# Fitting a minibinder to a DUF1292 protein

The surface this binder covers is a patch of largely hydrophobic strands, bordered by a loop with charged side chains and by a helix near the end of the chain. It belongs to a DUF1292 domain-containing protein from the Terrabacteria group, and the binder is a helical miniprotein of 79 residues. All structures and binding outcomes here are computed predictions, not assay results.

Target sequence: MSLKTNTIISLENNEKYVVLNETMYGGVKYFLVMGVDENKDIIPTNVAIVEEIIDGKDTYVDRVKDPELIIILTRILKSQI

Starting binder sequence: SNFAPFARRVLRMFQGLRRRLRKRVAAEKGISEEEAGKVATEEQKEAVFLEAASMMSKEGLIEILDHLEDMARDELGLN

Predicted starting complex, target first:
Amino acid sequence: MSLKTNTIISLENNEKYVVLNETMYGGVKYFLVMGVDENKDIIPTNVAIVEEIIDGKDTYVDRVKDPELIIILTRILKSQI
Amino acid sequence: SNFAPFARRVLRMFQGLRRRLRKRVAAEKGISEEEAGKVATEEQKEAVFLEAASMMSKEGLIEILDHLEDMARDELGLN
Repeated sequence: MSLKTNTIISLENNEKYVVLNETMYGGVKYFLVMGVDENKDIIPTNVAIVEEIIDGKDTYVDRVKDPELIIILTRILKSQI
Repeated sequence: SNFAPFARRVLRMFQGLRRRLRKRVAAEKGISEEEAGKVATEEQKEAVFLEAASMMSKEGLIEILDHLEDMARDELGLN
């Protein structure tokens, strides 16, 4: 199941993120996400780009950590706005 | 780093959008804005939050992306 913008996703240990935008790069889907606390308040210091990983029937996300890839993805995302 | 001003701007923008939506809910139910926030179900709170997030301006999204790019450039020693 593919993730969509304007949804809240849950990651490990009850960490939640809102999906703000998405893009495709090199055949892989990436999302711009921002942290959300349990009171549904944003956590603006917790912003990230995550990679969608499809493993058979399972779909998960993993935080992009490579700064060169982050620069590429931020520029693509800005160009789409 | 300019992280504190960035975080404050994003928080202010988001809180303004949420307050607008809370005002709408209060008017629809005939209660105060404070009461609307207190009596809202978790489902209603989530719906208001998602609507507010969807109304985030292009300028706000660009600020978030500029911040992420700046952090990545710092990590590479490019700033």

Each variant carries one swap in the binder and is compared with the parent, meaning the best design up to that point.

## The target's loop and neighboring strands

Does Arg18Asn, in binder helix 1, weaken or strengthen binding? Neither; predicted binding is steady. Arginine forms a salt bridge with target Asp41, whereas the shorter, neutral asparagine has no lasting contact. Target Met34 also trades binder Ile64 for Phe14 as a partner. The salt bridge appears dispensable, and the parent stays as it is.

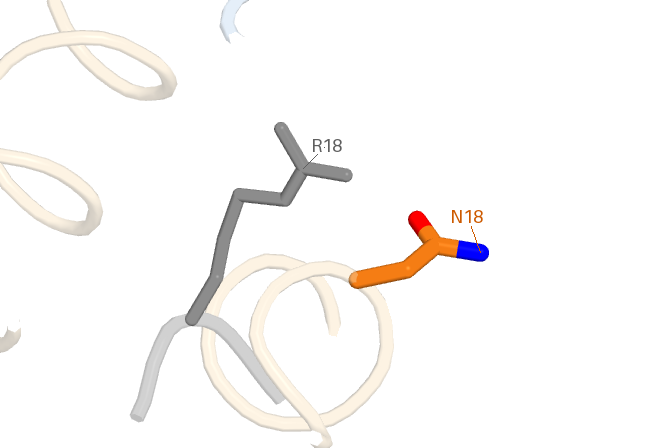
Arg18Asn, with the old binder overlaid on the new pose, the old side chain gray and the new one orange; target residues, blue in close-ups, are too distant to be drawn here. Each close-up shows one of several predicted models, with close polar atoms joined by dashes; the text goes by what most predictions agree on, which may be fewer bonds.

Would Leu50Val, in helix 3, hurt the binder's grip? No, it is predicted to improve it. Leucine lies across target Asn6, Thr7 and Ile8, while valine meets only Asn6. Binder Phe14 and Phe49 now reach target Asp41, although Phe3 and Leu11 lose contacts with the same loop. A smaller side chain may let the helix settle more comfortably against the strands. This variant becomes the parent.

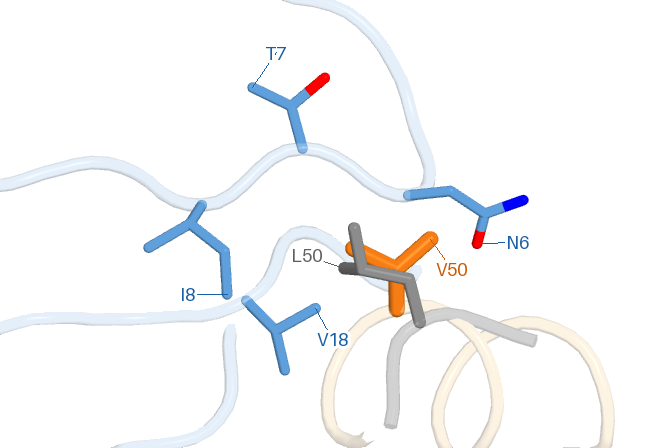
Leu50Val beside target Asn6, Thr7, Ile8 and Val18.

Would the binder bind better or worse after Met56Ile, in the loop between helices 3 and 4? Better, by prediction. Methionine only grazes target Met34 in the parent, but isoleucine rests against both Leu20 and Met34. Elsewhere, binder Phe3 regains target Thr45, Val50 reaches target Ile8, and Arg18 hydrogen-bonds to the backbone of target Lys40. A compact, branched side chain probably fills this hydrophobic spot better than a flexible one. Ile56 is carried forward with Val50.

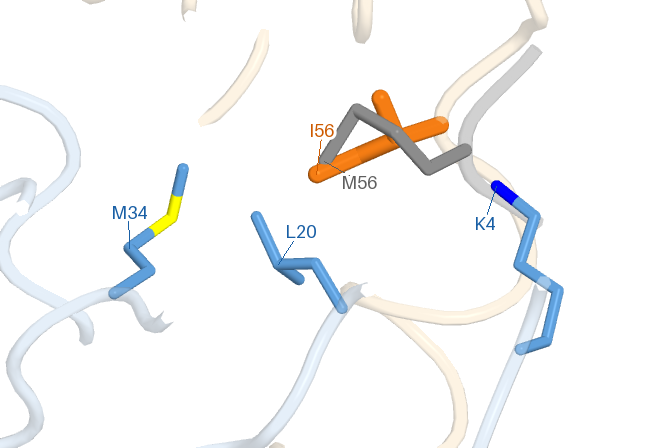
Met56Ile with target Lys4, Leu20 and Met34.

Is Phe3His, near the start of helix 1, a gain, a loss or neutral for binding? A large predicted loss. Phenylalanine covers target Thr45 and Val47, while histidine finds no stable partner. Binder residues 10, 11 and 14 pick up contacts at target Met34 or Pro44, but contacts with target Lys40 and Asp41 are lost. The smaller, more polar ring seems unable to anchor this end of the helix, and Phe3 stays.

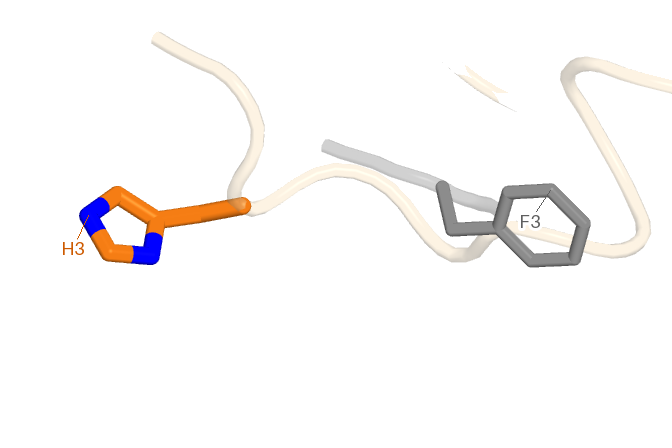
Phe3His, with the old binder overlaid on the new pose and no target residue near enough to draw.

Does Ile56Tyr, back in the binder's loop, strengthen or weaken binding? It weakens predicted binding greatly. Tyrosine touches target Leu20 and Met34, just as isoleucine does, so its own contacts do not explain the drop. Nearby, binder Val50 and Ala53 lose target Ile8 and Val18 respectively, and Phe49 shifts from target Asp41 to Val18. The bulky ring may be nudging helix 3 out of place. The parent keeps Ile56.

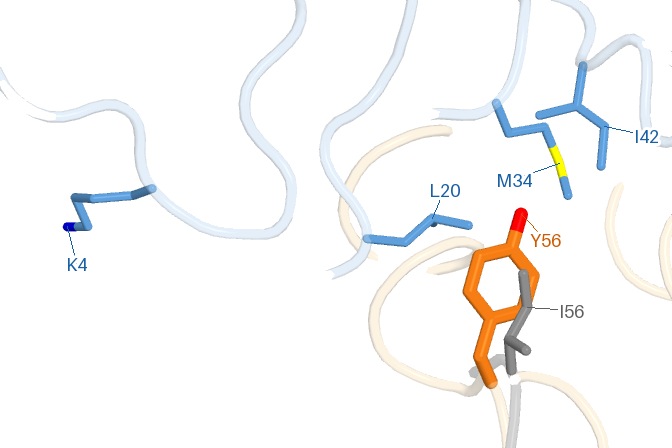
Ile56Tyr among target Lys4, Leu20, Met34 and Ile42.

Would His67Met, in helix 4, hurt the grip on the target? Yes, it is expected to weaken it. Histidine only brushes target Val47, whereas methionine sits against it, and binder Phe3 loses its own contact with that valine. Methionine may be competing with Phe3 for the same surface, so a new hydrophobic contact need not be a net benefit. His67 stays.

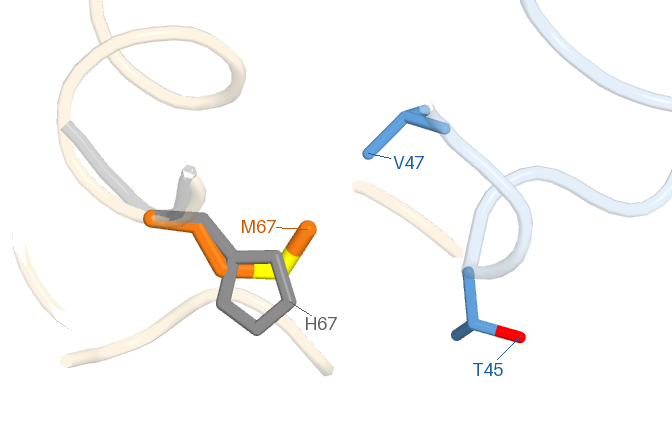
His67Met near target Thr45 and Val47.

Would binding be better or worse after Ile56Glu in the binder's loop? Far worse, the prediction says. Isoleucine's contacts with target Leu20 and Met34 vanish, and glutamate makes no lasting ones of its own. Among other shifts, binder Ile64 reaches target Met34, while Phe3 loses target Val47 and Val50 loses target Ile8. Burying a charge against nonpolar side chains is costly, which likely accounts for the result. The swap is dropped.

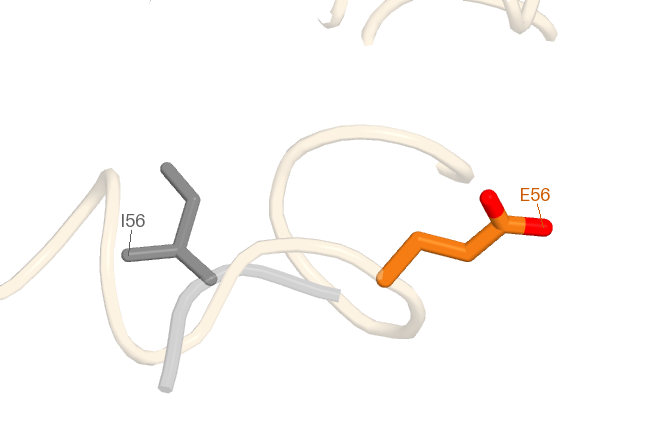
Ile56Glu, with the old binder overlaid on the new pose and no target residue within drawing range.

Does Phe49Tyr, in helix 3, count as a gain, a loss or neutral? Neutral for computed binding. Phenylalanine touches target Ile8, Val36, Asp41 and Ile42. Tyrosine keeps Ile8 and Val36 and adds a hydrogen bond to the backbone of target Asp37. The polar bond may roughly offset the lost packing, and the parent is unchanged.

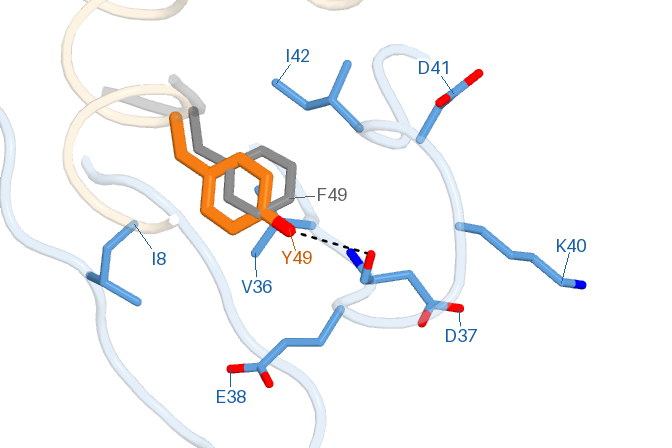
Phe49Tyr with target Ile8, Val36, Asp37, Asp41, Ile42 and their neighbors.

## Where the target's helix meets its strands

Does Leu65Val, in binder helix 4, weaken or strengthen binding? Neither, as modelled. Leucine spans target Leu32, Thr74, Leu77 and Lys78, while the shorter valine reaches only Thr74 and Lys78. Binder Glu69 also loses its packing against target Arg75. The contacts do not explain why this thinner packing is tolerated. Leu65 remains.

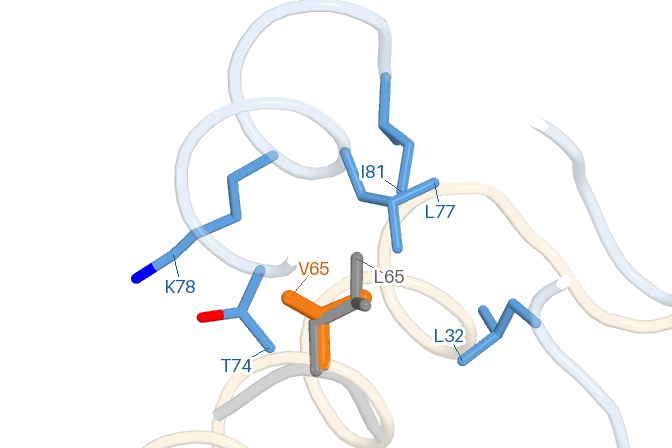
Leu65Val facing target Leu32, Thr74, Leu77, Lys78 and Ile81.

Would Leu68Met, a turn further along, loosen the binder's grip? No, binding is predicted to hold steady. Leucine lies along target Val47, Ala48 and Ile49. Methionine keeps these and extends to target Leu32, while binder Glu69 loses touch with target Thr74. Either hydrophobic side chain seems to suit this strand, and the parent keeps leucine.

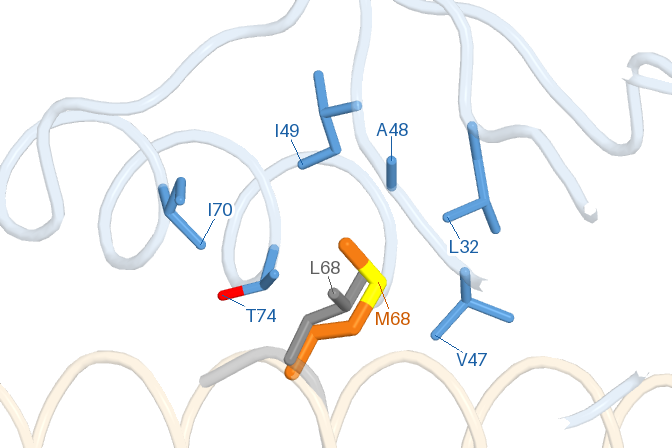
Leu68Met among target Leu32, Val47, Ala48, Ile49, Ile70 and Thr74.

## Along the loop and the strand edge

Would the binder do better or worse with Leu11Ile in helix 1? Neither; predicted binding is similar. Leucine touches target Asp41 in the parent, whereas isoleucine touches Pro44, and binder Phe3 loses target Thr45. Moving the branch point appears to redistribute the packing without improving it. Leu11 stays.

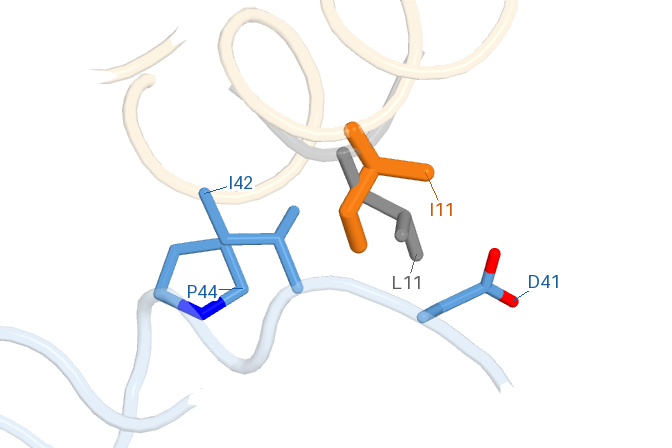
Leu11Ile beside target Asp41, Ile42 and Pro44.

Is Phe49Val, in helix 3, a gain, a loss or neutral? A gain in predicted binding. Valine retains phenylalanine's contacts with target Ile8, Val36 and Ile42, gives up Asp41, and adds Val18 and Lys40. Binder Glu46 also settles against target Lys40 and forms a salt bridge with it. Since phenylalanine and tyrosine fare alike, an aromatic ring may hold the helix away from a surface that valine lets it approach. Val49 joins Val50 and Ile56 in the parent.

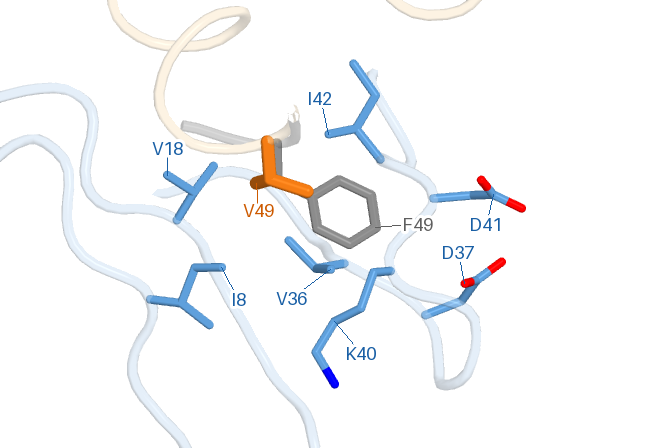
Phe49Val with target Ile8, Val18, Val36, Lys40, Ile42 and their neighbors.

Does Ser54Gly, late in helix 3, strengthen or weaken binding? Neither; it is expected to stay level. Serine and glycine both merely skim target Asn6, so removing the side chain probably takes little from the interface. The parent keeps Ser54.

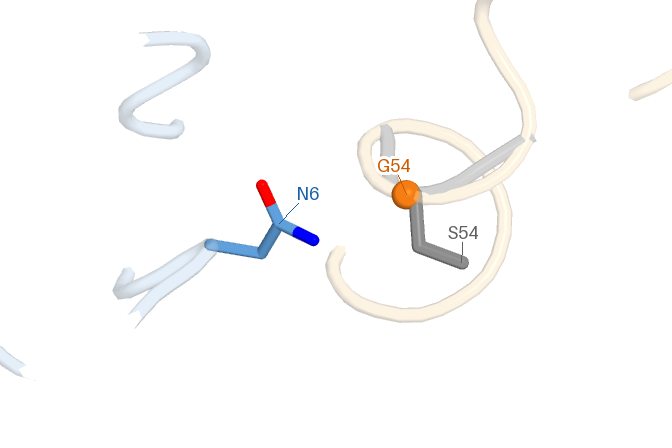
Ser54Gly near target Asn6.

## Around the end of the target's chain

Would Asp66Pro, in helix 4, hurt the binder's hold? No, computed binding is about the same. Aspartate's salt bridge with target Lys78 gives way to simple packing by proline. Binder Lys58 and Ile62 lose target Ile81, Leu61 moves from target Leu20 to Asn21, Ser57 hydrogen-bonds to the backbone of target Leu20, and Leu68 reaches target Thr74. Proline usually strains a helix, but these new contacts may compensate. Asp66 stays.

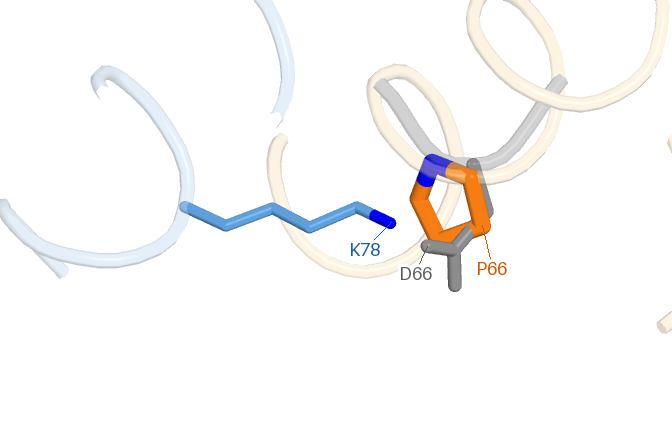
Asp66Pro next to target Lys78.

Would binding be better or worse after Leu61Lys, earlier in that helix? Neither, according to the prediction. Leucine rests against target Leu20 and Ile81. Lysine keeps Ile81, lies against Asn21, and hydrogen-bonds to both Asn21 and the Leu20 backbone. Its long carbon chain and polar tip plausibly stand in for leucine's packing. The parent is unchanged.

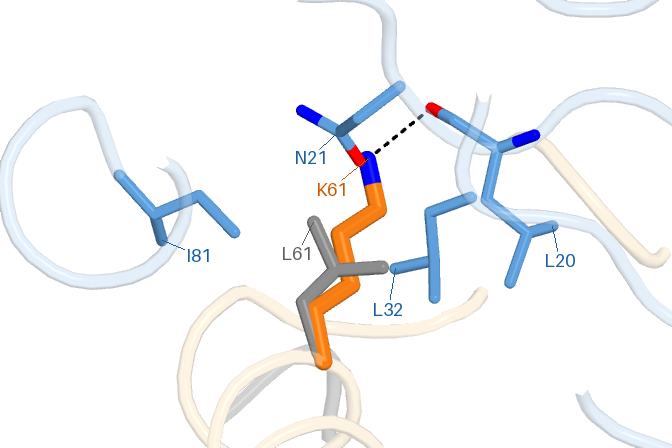
Leu61Lys with target Leu20, Asn21, Leu32 and Ile81.

## Binder helix 1 against the target's loop

Is Val10Leu a gain, a loss or neutral for binding? Neutral, as modelled. Valine touches target Pro44, and the longer leucine adds Met34 and Ile42. However, binder Phe3 loses target Val47 and Ala7 loses target Pro44, so the extra reach may come at its neighbors' expense. Val10 stays.

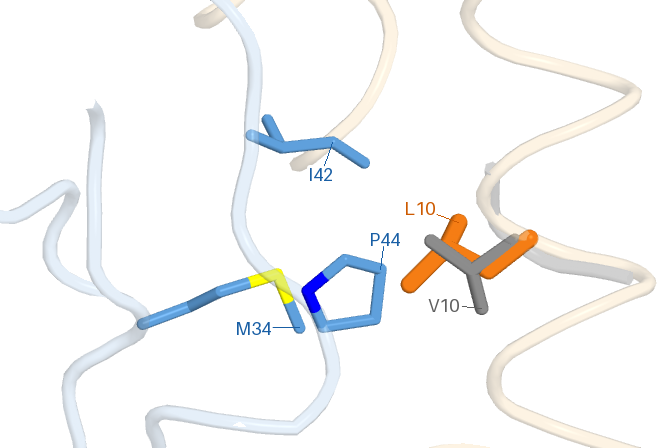
Val10Leu facing target Met34, Ile42 and Pro44.

Does Arg18Gln weaken or strengthen binding? Neither; the prediction is steady. Arginine forms a salt bridge with target Asp41 and a hydrogen bond to the Lys40 backbone, while glutamine only hydrogen-bonds to Asp41. Together with the asparagine variant, this suggests that position 18 does not need a positive charge. The parent keeps Arg18.

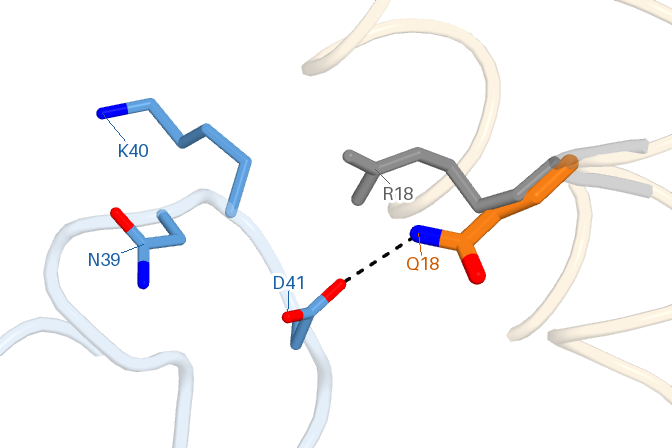
Arg18Gln near target Asn39, Lys40 and Asp41.

## The interface as a whole

The best design combines Phe49Val, Leu50Val and Met56Ile. It is predicted to bind far better than the starting binder, and its interface is modelled with confidence.

Final binder sequence: SNFAPFARRVLRMFQGLRRRLRKRVAAEKGISEEEAGKVATEEQKEAVVVEAASMISKEGLIEILDHLEDMARDELGLN

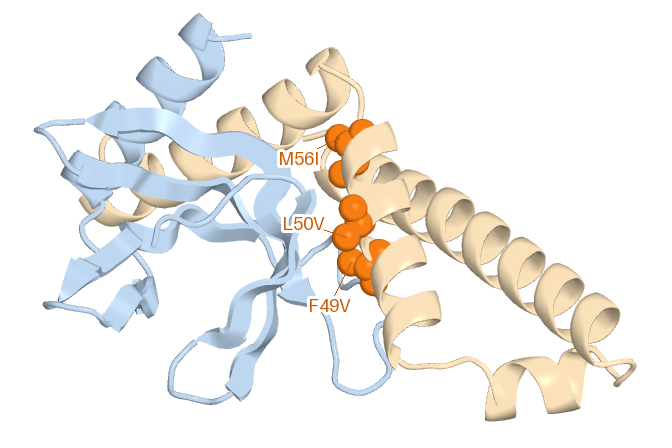
The final complex, with the target pale blue, the binder pale orange and the side chains that differ from the start as orange spheres.

The predictions favor compact, branched hydrophobic side chains over the target's strands: valine at binder position 49 against target Ile8, Val18 and Val36, valine at 50 beside target Asn6, and isoleucine at 56 on target Leu20. They also favor phenylalanine over histidine at binder position 3, covering target Thr45 and Val47.

Binder helix 4 supplies a broad hydrophobic face through Ile64, Leu65, Leu68 and Ala72, with valine tolerated at 65 and methionine at 68. Acidic binder residues pair with target Lys40, Arg75 and Lys78, although the salt bridges removed one at a time, at binder positions 18 and 66, matter little to predicted binding. Positions 10, 11, 54 and 61 also accept the swaps tried.

The predictions argue against a negative charge or a bulky ring at binder position 56, histidine at 3, and methionine at 67. What they reward on this surface is a nonpolar side chain that fits its own spot and leaves room for its neighbors to reach theirs.